Mutations in an antibody Fv modelled against a four helix bundle protein

The target is a four helix bundle protein from Sphingobacteriaceae, or possibly one domain of it: MRDFKKLEVWKKSHELNLFVYSNLLPKFPLSEHQDLLSQTKKAAFAISSNIVKGCGKFREVDFALYLEAALGAVYELEFCCLLSSDLAYFNSDEQLKTTQLLDEVKAMLIGIIRKINNKRSAGDKRFSLTGL

The starting Fv, numbered sequentially along its heavy chain (HC) and light chain (LC), is: VH: DVQLQESGPSLVKPSQTLSLTCSVTGDSITNQDWSWIRKFPGNRLEYMGYVNRHGVPRYNPSLKSRISITRDTSKNQYYLDLNSVTTEDTATYYCANDDGYYWGQGTLVTVSA VL: DIVLTQSPATLSVTPGNSVSLSCRASQSVSSLLHWYQQKSHESPRLLIKYASTLLSGIPSRFSGSGSGTDFTLSINSVETEDFGMYFCQQTFFFPYTFGGGTKLEIK

Predicted complex (target, then binder):
């Protein structure tokens, strides 16, 4: 188990969430409040919450599964932001800042997941789950 | 070449509504977010609020019961209304795009009897 | 509201010398800290966006640095046209806030 407040990936994901809630969500028109705003909010929250849930796990494989869920939420947030930008809900500076924060979290998640998977591959050469 | 110009009265009596217009040329107001900022005597700047490109406003909580920011896309103008003014609302009022790249020249509004 | 504390309040400098202006935030604003110049009887002019991004048309003698709570605007070899007020602004938390300003004046 880990203290999530000490993880750099969680800290960066928290910064991303603060930016989304403070600067992006208020920009959506009322017509999107139940739709794209809701999806954007959910995706941003899910990034941090999945990292936190993973920190509660005893096994490294279970931690990695939650980090993969967080990475999926990163991609979902990236899509929401791209769509919002194409609909002109965000200005170019907001799009740039969101992309920067997303890419940092994405890179950190991928790095940790690969490190866990390399340890598993080195310690467990007897089988592969890819065919299941 | 985006340009902004404030217009409105330079003198307003206490308890009245301060109403200002920002006229925008060089771009449609539907393409950006637009804000009002004021500078008090003594060089203190206060961000008052914005109206975004979809017409959704957001106000500084210190002003929320008194402030309204609206727009008219057909005139390419956006507006500030500040209700129930006091002498403490005496300031230079600026319109600007919310990113801070373009500012009006500013208009001094004095609140006095 | 986020308080931005600028120091010094007044900075006297001989043209040709270099200076640094400080802005400290009451809590982290990440890199969403911007610098404005305002000369007498003029509107604010954006110099630096996102702590360190110099706007097009701003002389290269201006630079910005910092992240989180501590930010610096540097002017290398101050020119007479640089005298005036300098304000920092944060846009990470709403309402956006400005610092109290630093007056840069001729020594």
């Amino acid at each position: 188990m880990r203290d999530f407040k000490k993880l750099e990936v969680w800290k960066k994901s928290h910064e991303l969430n603060l930016f989304v809630y403070s600067n992006l969500l208020p920009k959506f028109p009322l017509s999107e409040h139940q739709d794209l705003l809701s999806q954007t909010k959910k995706a941003a929250f899910a990034i941090s919450s999945n990292i936190v849930k993973g920190c509660g796990k005893f096994r490294e494989v279970d931690f990695a599964l939650y980090l993969e869920a967080a990475l999926g939420a990163v991609y979902e947030l990236e899509f929401c932001c791209l769509l919002s930008s194409d609909l002109a809900y965000f200005n170019s500076d907001e799009q740039l800042k969101t992309t920067q924060l997303l890419d940092e979290v994405k890179a950190m998640l991928i790095g940790i997941i690969r490190k866990i998977n390399n340890k598993r591959s080195a310690g467990d050469k007897r089988f592969s789950l890819t065919g299941l | 070449d985006v340009q902004l110009q404030e217009s409105g009265p330079s003198l307003v009596k206490p308890s009245q509504t301060l109403s200002l217009t920002c006229s925008v040329t060089g771009d449609s107001i539907t393409n950006q977010d637009w804000s009002w900022i004021r500078k008090f005597p003594g060089n203190r700047l206060e961000y008052m609020g914005y109206v975004n490109r979809h017409g959704v406003p957001r106000y500084n909580p210190s002003l929320k019961s008194r402030i309204s920011i609206t727009r008219d896309t057909s005139k390419n103008q956006y507006y500030l209304d500040l209700n129930s003014v006091t002498t403490e609302d005496t300031a230079t009022y600026y319109c600007a795009n919310d990113d801070g790249y373009y500012w009006g020249q500013g208009t001094l509004v004095t609140v006095s009897a | 509201d986020i308080v931005l504390t600028q120091s010094p309040a007044t900075l006297s400098v001989t043209p040709g010398n270099s200076v640094s202006l400080s802005c400290r935030a009451s809590q982290s604003v990440s890199s969403l800290l911007h610098w404005y110049q305002q000369k007498s009887h003029e509107s604010p002019r954006l110099l630096i966006k996102y702590a360190s991004t110099l706007l097009s048309g701003i002389p290269s003698r201006f630079s910005g640095s910092g992240s989180g709570t501590d930010f610096t605007l540097s002017i290398n070899s101050v020119e007479t046209e640089d005298f005036g007020m300098y304000f920092c602004q944060q846009t990470f938390f709403f309402p956006y806030t400005f610092g109290g300003g630093t007056k840069l004046e001729i020594k």

All structures and binding effects described here are computed predictions, and none is an experimental measurement.

Trial 1. HC Y50M/LC L32E ranks far worse than the starting design in the prediction. HC Y50, in CDR-H2, only grazes target P26 and K27, while LC L32, in CDR-L1, packs against target F19 and K97. The double mutant has no reliable placement on the target. Removing an aromatic ring and putting a charge beside F19 could each be costly, but their effects cannot be separated here.

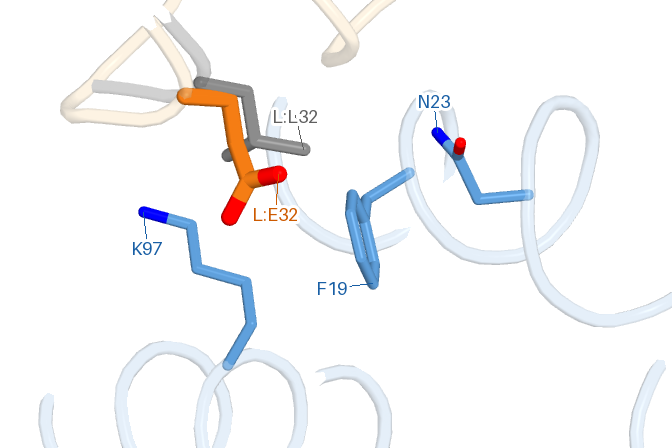
LC L32E beside target F19, N23 and K97, with the old side chain gray, the new one orange and target residues blue. Throughout, dashed lines are the polar contacts of just the one model drawn; a bond that most other predictions lack is treated as absent in the text.

Trial 2. With LC F92H, predicted affinity decreases sharply. In the current lead, still the starting design, this CDR-L3 phenylalanine lies against target E15, L18 and F19, and its backbone hydrogen bonds to target N23. The model cannot settle on a binding mode for the mutant. Histidine is smaller and more polar, and is probably a poor substitute on this largely hydrophobic patch.

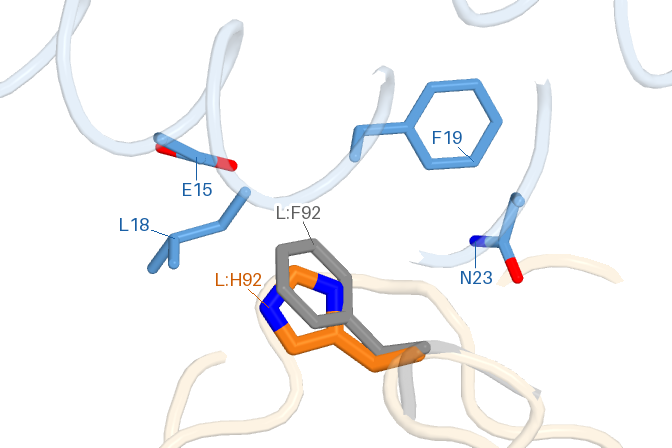
LC F92H, overlaid on the earlier design's pose, with target E15, L18, F19 and N23.

Trial 3. LC L32Y is expected to hurt binding. The leucine packs against target F19 and K97, whereas the tyrosine variant yields no dependable pose. An aromatic ring might seem a natural partner for F19, but one plausible reading is that the site has too little room for it.

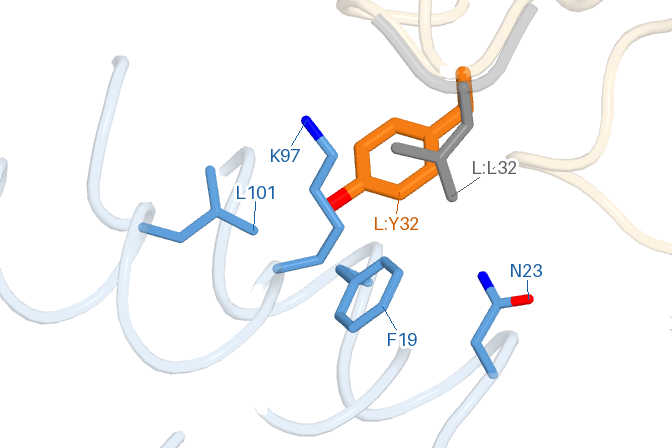
LC L32Y with target F19, N23, K97 and L101.

Trial 4. LC Y50L leaves predicted affinity essentially unchanged. The CDR-L2 tyrosine rests on target D93, while leucine only brushes target L96, and the hydrogen bond from HC Y101 to D93 also disappears. These two contacts therefore seem to contribute little. With no gain, the mutation is not retained.

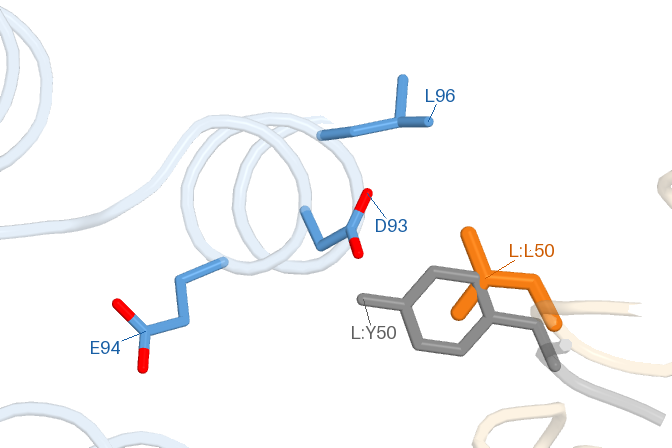
LC Y50L with target D93, E94 and L96.

Trial 5. HC N52H/LC Y96H ranks about level with the current lead. HC N52, in CDR-H2, hydrogen bonds to the backbone of target K27. Histidine preserves that bond, adds another to the backbone of target Y89 and packs against K27. At LC 96, in CDR-L3, both side chains make only glancing contact with target N23. The extra contacts bring the pair no net advantage, and neither mutation is kept.

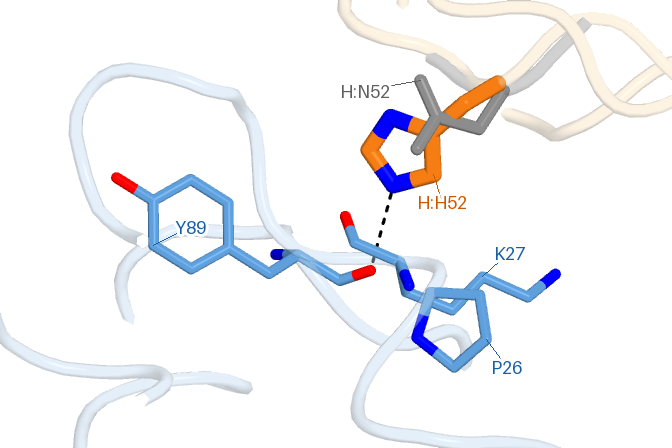
HC N52H with target P26, K27 and Y89.

Trial 6. The LC K49Y variant is much less likely to bind, by the model. This framework lysine scarcely contacts target D93, yet the tyrosine variant cannot be placed with confidence. So faint a contact does not explain the loss by itself. Charges attract over a distance, however, so the lysine may complement the acidic D93 in a way that a bulky, neutral ring cannot.

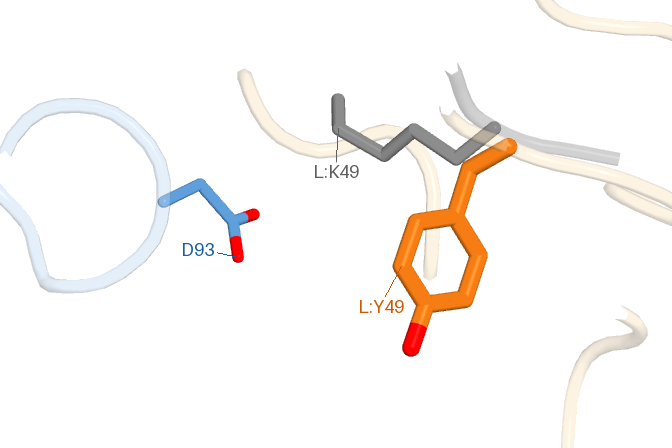
LC K49Y with target D93.

Trial 7. HC N52E/H54T comes out far behind in the prediction. In the current lead, HC N52 bonds to the backbone of target K27, and HC H54, also in CDR-H2, packs against target P29 and Y89. No convincing pose emerges for the mutant. Glutamate cannot donate a hydrogen bond as asparagine can, and threonine offers a small, partly polar surface, but either change or both could be responsible.

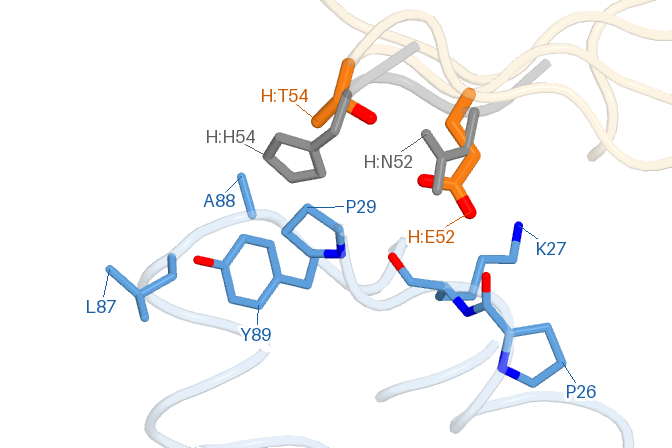
HC N52E/H54T with target P26, K27, P29, L87, A88 and Y89.

Trial 8. HC H54V produces a large increase in predicted affinity. Where histidine packs against target P29 and Y89, valine packs against Y89 alone, and elsewhere LC Y96 gains a hydrogen bond to target N23. A compact, wholly nonpolar side chain may suit this loop surface better and let the Fv seat more favorably. This variant becomes the current lead.

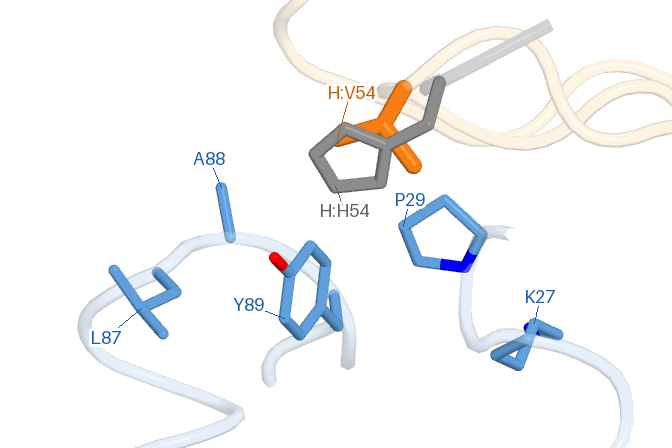
HC H54V with target K27, P29, L87, A88 and Y89.

Trial 9. Adding HC N31S/W34L is expected to help binding. Neither CDR-H1 position has a persistent contact with the target before or after mutation, so the contacts offer no explanation. An indirect effect on the shape of the loop, which carries the interface residue HC D33, is possible. Neither mutation can be credited alone, and both join H54V in the current lead.

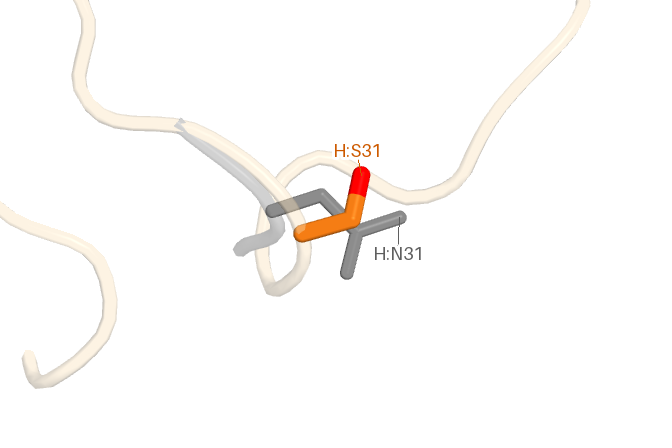
HC N31S, with no target residue near enough to be drawn.

Trial 10. Predicted affinity decreases with LC F93Y. Both the original CDR-L3 phenylalanine and the tyrosine pack against target L18, so no lost contact accounts for the result. The added hydroxyl finds no hydrogen bond partner on the target, and may be unfavorable beside a hydrophobic side chain.

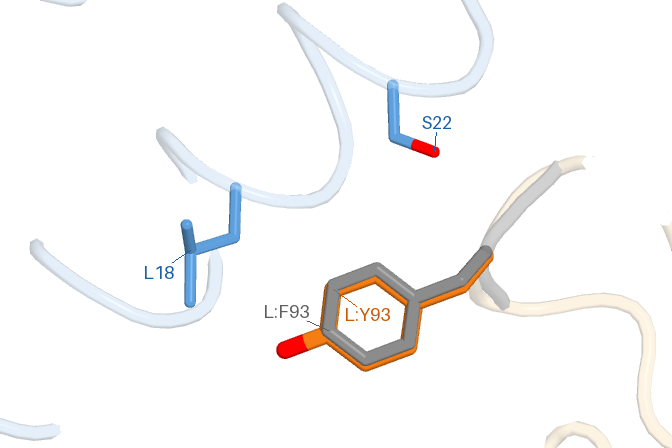
LC F93Y with target L18 and S22.

Trial 11. HC D33Y ranks far worse in the prediction. The CDR-H1 aspartate forms a salt bridge with target K27 and a hydrogen bond to target N91, although it lies near the like charge of target E94. Tyrosine packs against K27 and N91 and hydrogen bonds to E94 and to the backbone of target Y89 and N91. The charge pair with K27 appears to be worth more than these new contacts and the relief of repulsion together, though the ring's bulk may also count against it.

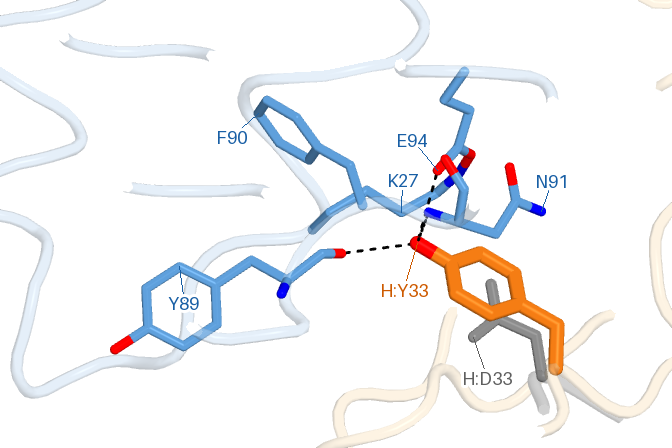
HC D33Y with target K27, Y89, F90, N91 and E94.

Trial 12. The model finds HC Y50L less likely to bind. In the current lead, the tyrosine packs against target K27, and leucine does so too. The contacts therefore leave the decline unexplained, although they suggest that simply touching the lysine is not enough.

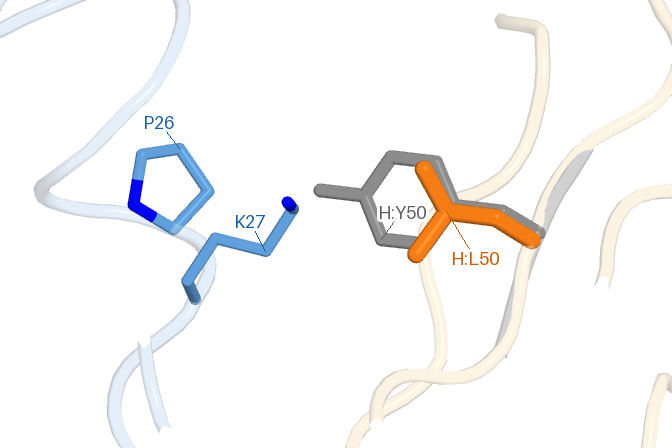
HC Y50L with target P26 and K27.

Trial 13. HC Y50F is expected to hurt binding severely. Phenylalanine retains both the ring and the packing against target K27, and lacks only the hydroxyl. Since leucine also lacks it, that group may matter, perhaps for local polarity or for the structure of the Fv itself. No hydrogen bond from it to the target is seen, and the contacts do not show why phenylalanine fares worse than leucine.

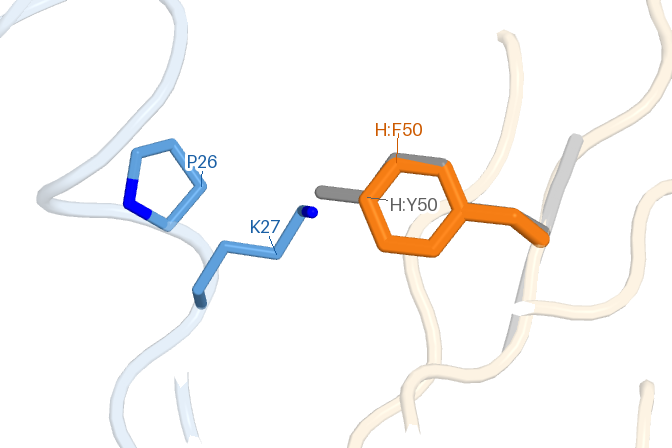
HC Y50F with target P26 and K27.

Trial 14. LC F92I falls far behind the current lead in the prediction. Of the phenylalanine's packing partners, target E15, L18 and F19, isoleucine keeps only L18, and the backbone hydrogen bond moves from target N23 to S22. LC S30 loses a hydrogen bond to target K97, LC L32 loses its packing there, and LC F94 loses its backbone bond to S22. New contacts from HC N52 to target K27, and from HC R53 and D99 to target N91, do not compensate. Taken with F92H, this suggests that the patch needs a side chain that is both broad and nonpolar.

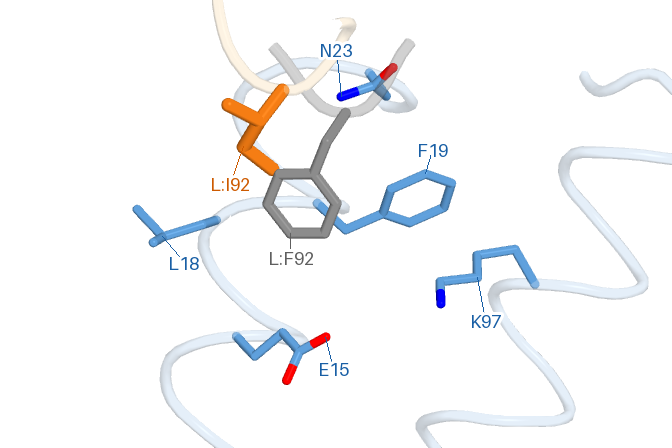
LC F92I with target E15, L18, F19, N23 and K97.

Trial 15. LC L32N increases predicted affinity. Leucine packs against target F19 and K97, whereas asparagine gives up F19, stays against K97 and adds a hydrogen bond to it. The gain comes despite the loss of a hydrogen bond between LC Y50 and target D93. A small, neutral amide seems able to engage the lysine without the bulk of the tyrosine tried earlier, and the mutation is kept.

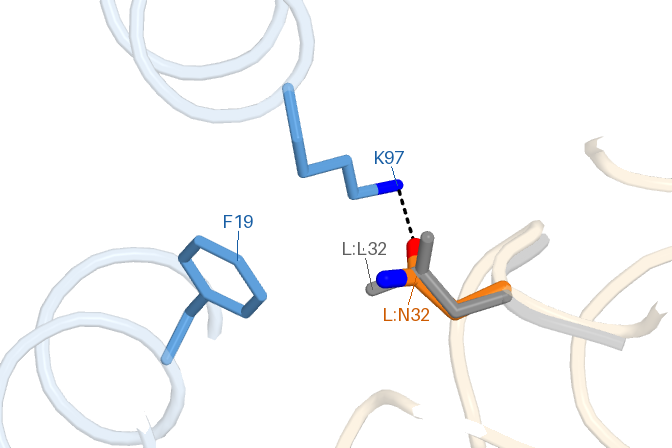
LC L32N with target F19 and K97.

The best design overall combines HC N31S/W34L/H54V with LC L32N. It has a confidently modelled interface and ranks far better than the start in the prediction.

Its sequence is: VH: DVQLQESGPSLVKPSQTLSLTCSVTGDSITSQDLSWIRKFPGNRLEYMGYVNRVGVPRYNPSLKSRISITRDTSKNQYYLDLNSVTTEDTATYYCANDDGYYWGQGTLVTVSA VL: DIVLTQSPATLSVTPGNSVSLSCRASQSVSSNLHWYQQKSHESPRLLIKYASTLLSGIPSRFSGSGSGTDFTLSINSVETEDFGMYFCQQTFFFPYTFGGGTKLEIK

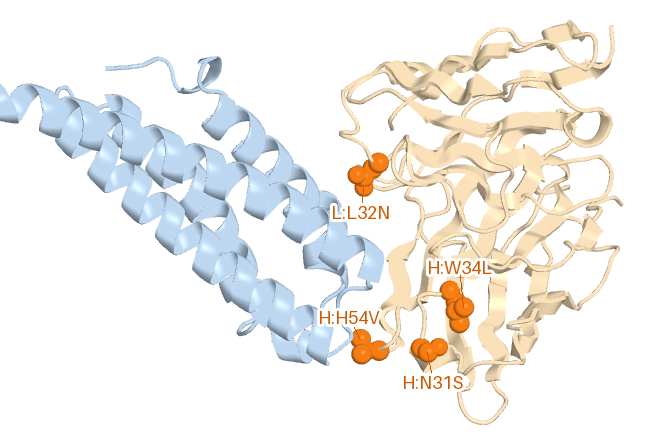
The whole final complex, with the target pale blue, the binder pale orange and side chains that differ from the start as orange spheres.

On the target's helical patch of E15, L18 and F19, the predictions favor nonpolar aromatic rings at LC 92 and 93, with the CDR-L3 backbone bonding to target S22 and N23. Beside this patch, target K97 is best met by small, neutral polar groups, supplied by LC S30, S31 and N32. Target D93 pairs with a positive charge, LC K49, which forms a salt bridge with it in the final model.

Around target K27, the predictions favor an acidic residue at HC 33 and a tyrosine at HC 50, while HC N52 bonds to the lysine's backbone. The target loop at A88 and Y89 prefers a compact hydrophobe, valine, at HC 54. HC R53 and R58 add hydrogen bonds to the backbone of target F90 and S22, respectively, though neither was varied.

The model argues against histidine or isoleucine at LC 92, against tyrosine at LC 32, 49 or 93 or at HC 33, and against leucine or phenylalanine at HC 50. Additional contacts alone do not ensure higher predicted affinity, particularly when they come at the cost of the salt bridge to target K27.